Designing a nanobody against a bacterial putative transcriptional regulator

An aspartate on a helix, carrying a negative charge among lysines and arginines, marks the binding site on this bacterial putative transcriptional regulator. Near it, a leucine and two phenylalanines offer a nonpolar surface. Every structure and change in binding described here is computed by a model, and none is measured.

Target sequence: MIKCHLSRLMGERKLKIIDVARGSGVPRHMVAKLYYETAKRIDLETIDRLCRFFNCQVGDLFEYIPEKHTDKQDETNQR

Starting nanobody: QVQLVESGGGSVQPGESLRLSCQASGRSISNFYMAWYRQAPGKQRELVARIIRESFINYGDSAWGRFTISRDNTRNTVYLQMTSLNVEDTAVYYCNGLKVYDDEYVPPENYWGRGTQVTVSS

The predicted pose of the binder on its target:
Amino acid sequence: MIKCHLSRLMGERKLKIIDVARGSGVPRHMVAKLYYETAKRIDLETIDRLCRFFNCQVGDLFEYIPEKHTDKQDETNQR
Amino acid sequence: QVQLVESGGGSVQPGESLRLSCQASGRSISNFYMAWYRQAPGKQRELVARIIRESFINYGDSAWGRFTISRDNTRNTVYLQMTSLNVEDTAVYYCNGLKVYDDEYVPPENYWGRGTQVTVSS
């Protein structure tokens, strides 16, 4: 699965959705979809704008989480 | 009703430093988006640096580690520290203040200073 970290990046910086939309030029509805993790598609230009706004890399916004890794982490936490 | 007055501009040689100030009056700017923009002759106005809300800072492409924006809320003042200046930094520098409301249906309030000239020449 792909995890979007937009909400975490915003929380660390005390930013609201409107701050990101105005500052990055990404439409508010797309910022909201990424924040609430309901987006299924994203343009490369949107990624570029968000990376410029946060001064970060694509890997800071999106993380690939293998399903087997997730299962192993749950088993480890039980210990 | 906010007035912004820039100061600290002038003529310097390449490689020197300069500090711009923007004095705000009328209201506290502590929670405004505060920014510096610049406009060189024949070019469009471009962002130099911006503070969003309390402390989140964007830098424009031209500022790349040479310029630092800061805000002093007790003096109601915003600064731009510029170092390693070169001739391409010659422009009028403008202070900008934007009051953004949480209610998306309330238009933001946008304020501009008249600008201060920075000239870098040998």

Numbering runs sequentially along each chain and follows no antibody scheme. At the start, binder Tyr33 and Arg53 meet that aspartate, target Asp19, while binder Ile52 and Phe56 lie against target Leu15 and Phe53. The binder's CDR3 loop reaches target Lys16, Ile18, Arg22 and Arg28. Each variant is made from, and compared with, the best design so far, called the baseline.

1. What does S30R do, placing a long, positive side chain in the binder's CDR1? Result: predicted binding is essentially unchanged, and the starting design remains the baseline. Neither serine nor arginine makes a lasting contact with the target, which probably explains the indifference.

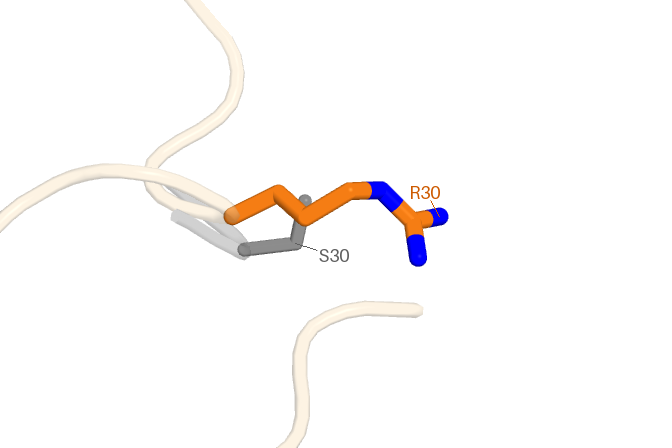
The S30R substitution, old side chain gray and new one orange, with no target residue (blue in the close-ups) near enough to be drawn. Only one of the repeated predictions is pictured each time, with dashes for its possible hydrogen bonds; a bond that most other predictions lack is treated as absent in the text.

2. How does F56L fare, exchanging an aromatic ring in CDR2 for a branched side chain? Result: predicted binding is reduced. Binder Phe56 rests against target Arg13, Leu15, Phe53 and Phe54, whereas the leucine variant cannot be placed reliably. Being nonpolar is apparently not enough, and the ring's shape may matter.

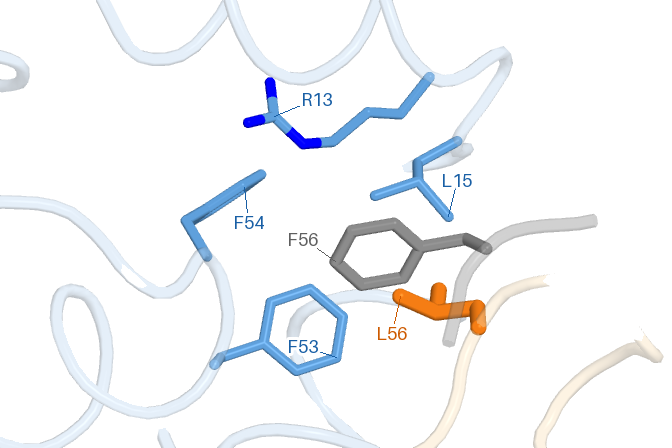
F56L with target Arg13, Leu15, Phe53 and Phe54.

3. What follows from R50L, which makes a charged CDR2 position nonpolar? Result: the substitution reduces predicted binding. Binder Arg50 donates a hydrogen bond to the backbone of target Gly23. A leucine side chain cannot do this, but the variant's pose is too uncertain to establish the cause.

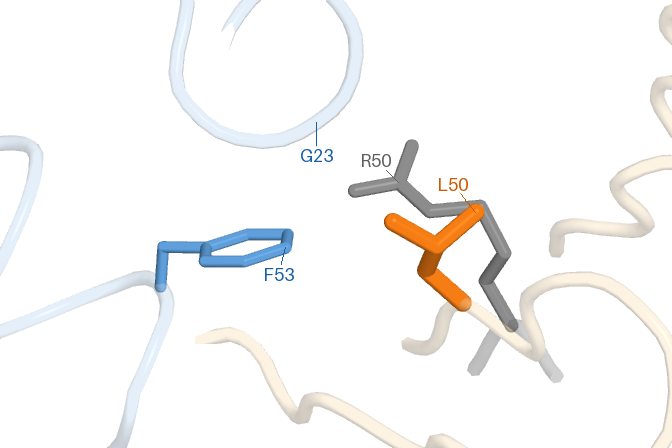
R50L with target Gly23 and Phe53.

4. What happens when Y33L puts leucine in place of a CDR1 tyrosine? Result: predicted binding is reduced. Binder Tyr33 both leans on target Asp19 and hydrogen-bonds to it. Leucine, which yields no dependable pose, lacks the ring and the hydroxyl, so either loss could be responsible.

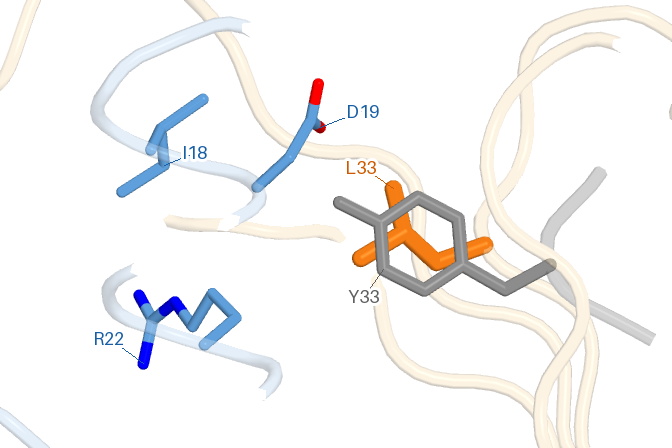
Y33L beside target Ile18, Asp19 and Arg22.

5. How does the binder respond to R50G, which removes a CDR2 side chain altogether? Result: this variant has reduced predicted binding, and its placement is unclear. Glycine has nothing with which to reach target Gly23, and it may also loosen the binder's own backbone.

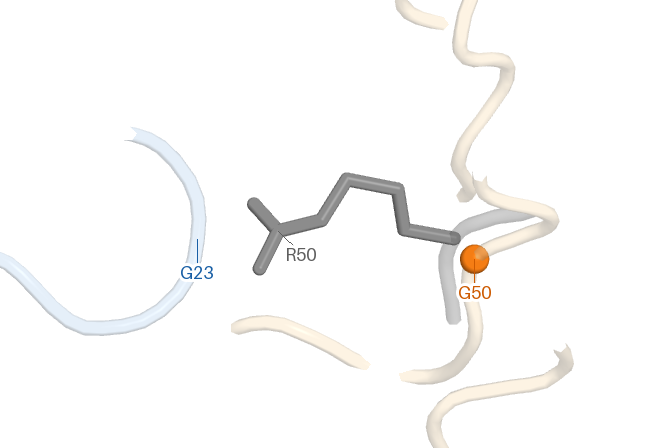
R50G beside target Gly23.

6. What is the effect of R53S, a small polar residue in CDR2? Result: predicted binding is reduced. Binder Arg53 forms a salt bridge with target Asp19, though it also sits near the like charge of target Lys16. The serine variant has no trustworthy pose, but the bridge and its packing plausibly outweigh the repulsion.

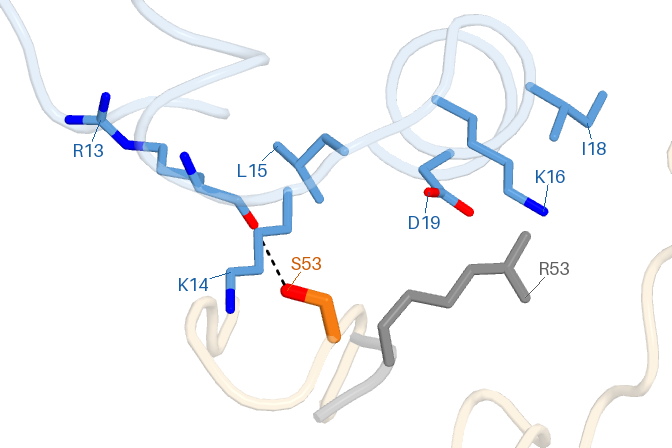
R53S with target residues including Lys14, Leu15, Lys16 and Asp19.

7. What comes of F56Q/V100F, taking a ring out of CDR2 and adding one to CDR3? Result: predicted binding is greatly reduced, with no settled pose. Glutamine seems a poor match for the nonpolar patch under binder Phe56, and phenylalanine may crowd target Ile18 and Arg22, where binder Val100 sits. The two effects cannot be separated.

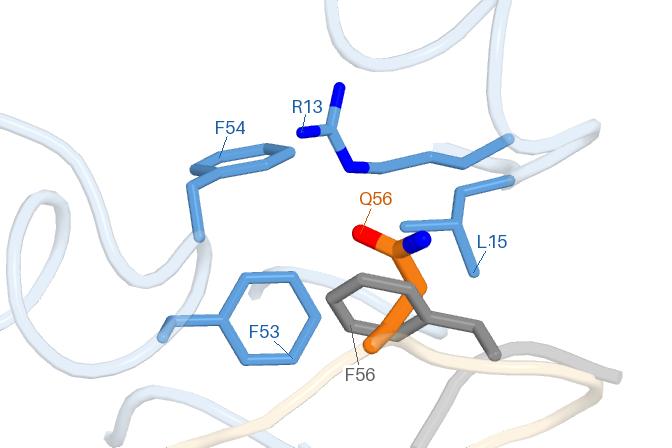
F56Q with target Arg13, Leu15, Phe53 and Phe54.

8. How does Y33G/P108I, altering CDR1 and CDR3 together, compare? Result: the pair reduces predicted binding, and the new contacts are unknown. Glycine removes the ring that meets target Asp19, while isoleucine replaces a rigid proline lying against target Arg22. Either could contribute.

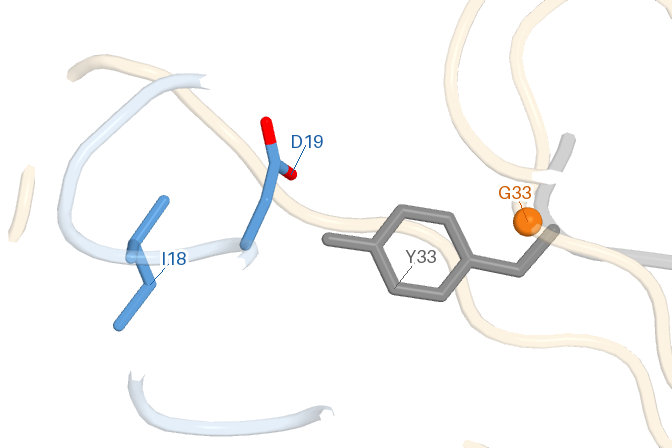
Y33G near target Ile18 and Asp19.

9. What about R50N/P108Y, with a short amide in CDR2 and an aromatic ring in CDR3? Result: predicted binding is reduced. Asparagine may fall short of target Gly23, and tyrosine may not fit against target Arg22 as proline does. Without a reliable structure, both remain guesses.

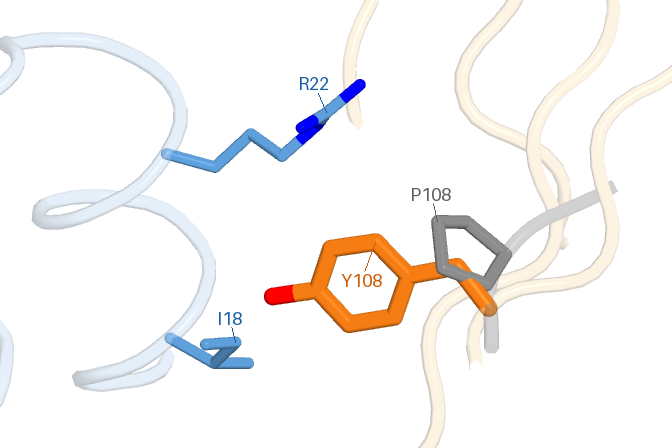
P108Y near target Ile18 and Arg22.

10. What does F56N/Y101D do, trading aromatics in CDR2 and CDR3 for short polar residues? Result: predicted binding is reduced, and the pose is unresolved. Binder Tyr101 only grazes target Ile18, while binder Phe56 covers the nonpolar patch. That makes F56N the likelier cause, though it is not tested alone.

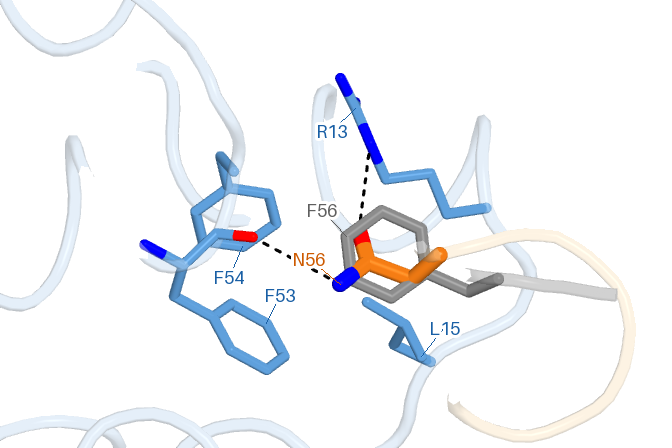
F56N with target Arg13, Leu15, Phe53 and Phe54.

11. What happens with Y33F, which keeps the CDR1 ring and drops its hydroxyl? Result: predicted binding is improved, and this variant becomes the baseline. Binder Phe33 gives up the hydrogen bond to target Asp19 but still lies against it and now touches target Arg22. Binder Arg50 and Glu104 also gain packing against target Gly23 and Arg28, respectively. Set beside Y33L, this suggests that the ring matters more than the hydroxyl.

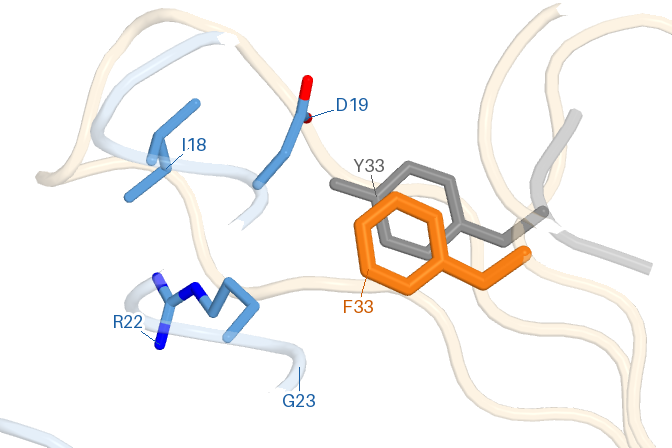
Y33F among target Ile18, Asp19, Arg22 and Gly23.

12. How does R53Y fare, replacing a CDR2 charge with a polar aromatic? Result: predicted binding is about the same, so the baseline keeps Arg53. Tyrosine trades the salt bridge with target Asp19 for a hydrogen bond, adds contact with target Leu15 and removes the charge near target Lys16. Elsewhere, binder Val100 gains contact with target Ile18 as binder Phe33 loses target Arg22. The gains and losses appear to cancel.

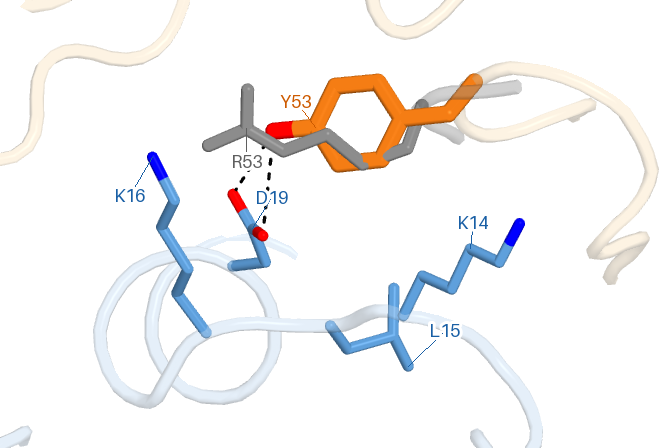
R53Y with target Lys14, Leu15, Lys16 and Asp19.

13. What follows from R50L/Y59Q, both in CDR2? Result: predicted binding is sharply reduced, and no clear pose emerges. In the baseline, binder Arg50 contacts target Gly23, and binder Tyr59 hydrogen-bonds through its backbone to target Asn55. R50L is already unfavorable alone in the starting design, but the share due to Y59Q is unknown.

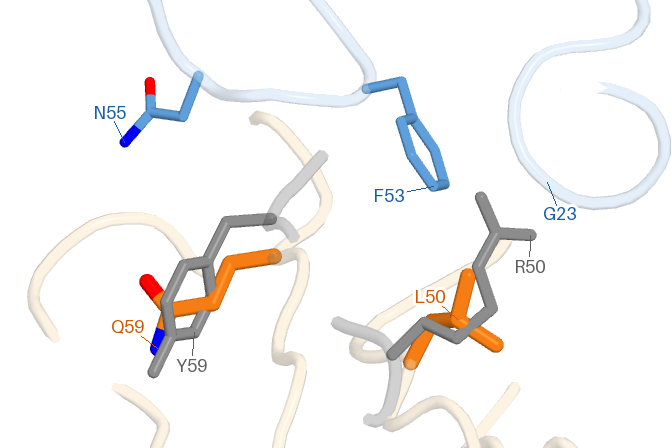
R50L/Y59Q with target Gly23, Phe53 and Asn55.

14. What is the effect of N58Q/D102E, lengthening a CDR2 amide and a CDR3 acid by one carbon each? Result: the pair improves predicted binding, and both substitutions join Phe33 in the baseline. Binder Gln58 keeps the contact with target Phe53 and adds a hydrogen bond to its backbone, which Asn58 makes at the start but not in the preceding baseline. Binder Glu102 retains the salt bridge with target Lys16, with less packing. Binder Val100 gains contact with target Ile18, and binder Arg50 loses its packing against target Gly23. Extra reach may help, but neither substitution can be credited alone.

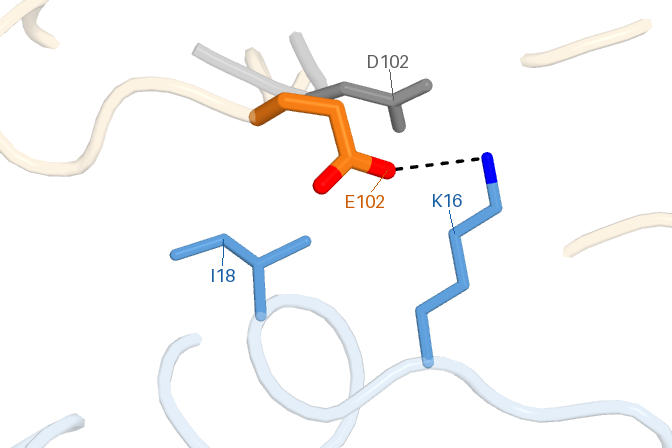
D102E beside target Lys16 and Ile18.

15. What does F33Y do, restoring the CDR1 hydroxyl in this new setting? Result: predicted binding is effectively unchanged, and Phe33 stays. Where phenylalanine now touches only target Asp19, tyrosine also hydrogen-bonds to it and reaches target Arg22. Binder Arg53 is no longer close to target Lys16, but hydrogen bonds from binder Arg50 to target Gly23 and from the binder Glu104 backbone to target Arg22 disappear. The preference between these rings seems to depend on their surroundings.

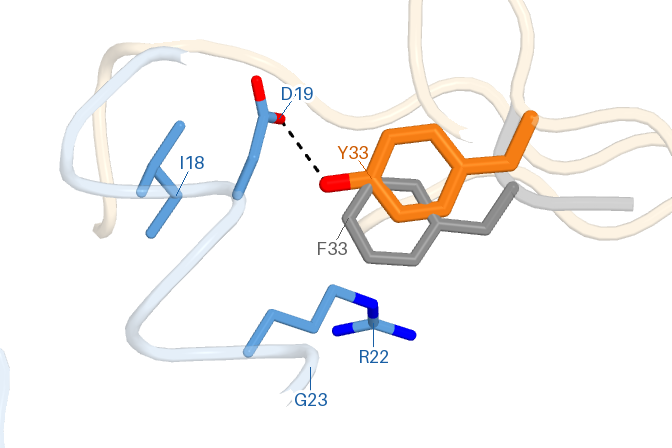
F33Y among target Ile18, Asp19, Arg22 and Gly23.

16. How does F33K/F56Y compare, adding a positive charge to CDR1 and a hydroxyl to CDR2? Result: predicted binding is greatly reduced, and the model cannot position the variant with confidence. Lysine could in principle pair with target Asp19, but it sacrifices the ring and brings a like charge toward target Arg22. The tyrosine hydroxyl may also suit the nonpolar patch poorly. Neither is tested separately.

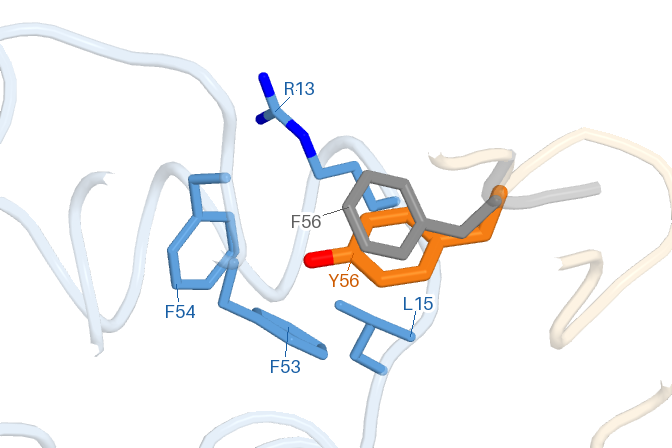
F56Y, with the variant laid onto the earlier design's pose, beside target Arg13, Leu15, Phe53 and Phe54.

17. What happens when F33W enlarges the CDR1 ring? Result: predicted binding is improved, and Trp33 enters the baseline. Binder Phe33 touches only target Asp19, whereas tryptophan hydrogen-bonds to Asp19 and spreads across it, Arg22 and Gly23. The broad indole, with its NH donor, probably covers this helix more fully. Binder Arg50 loses its hydrogen bond to target Gly23, so that bond alone does not readily explain the cost of replacing Arg50.

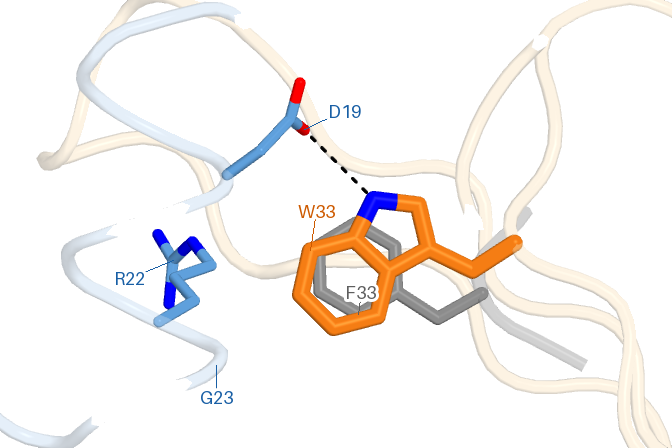
F33W against target Asp19, Arg22 and Gly23.

The best design overall carries Y33W/N58Q/D102E. Its predicted binding is greatly improved over the start, and its interface is modelled with moderate confidence.

Final nanobody: QVQLVESGGGSVQPGESLRLSCQASGRSISNFWMAWYRQAPGKQRELVARIIRESFIQYGDSAWGRFTISRDNTRNTVYLQMTSLNVEDTAVYYCNGLKVYEDEYVPPENYWGRGTQVTVSS

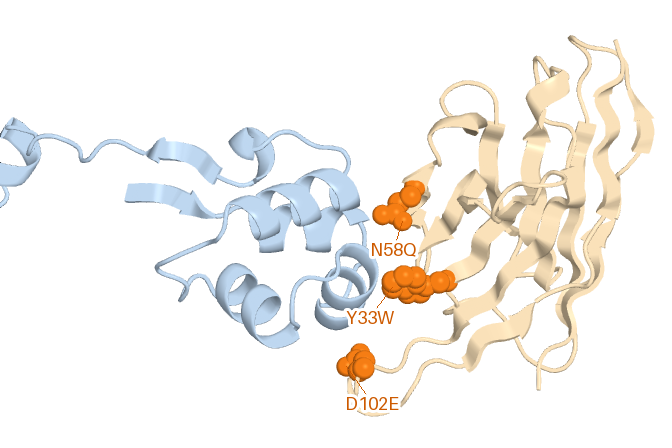
The whole final complex, target pale blue and binder pale orange, with the Y33W/N58Q/D102E side chains as orange spheres.

The predictions favor two aromatic anchors on the binder. Position 33 needs a ring against the target helix bearing Asp19, Arg22 and Gly23, and tryptophan does best among those tried. Position 56 favors phenylalanine over target Arg13, Leu15, Phe53 and Phe54, with the untested binder Ile52 alongside.

Around these anchors, binder position 53 favors a large side chain that can bond to target Asp19, either arginine or tyrosine. Binder Gln58 and Glu102, favored as a pair, reach the target's Phe53 backbone and Lys16. In the final model, binder Glu54 and Glu104 also meet target Lys14 and Arg28, while the compact binder Val100 and Pro108 rest against target Arg22, though none of these is tested alone.

The predictions argue against replacing either anchor with a nonaromatic residue, shrinking binder Arg53 to serine, or replacing binder Arg50, whose value its contacts leave partly unexplained.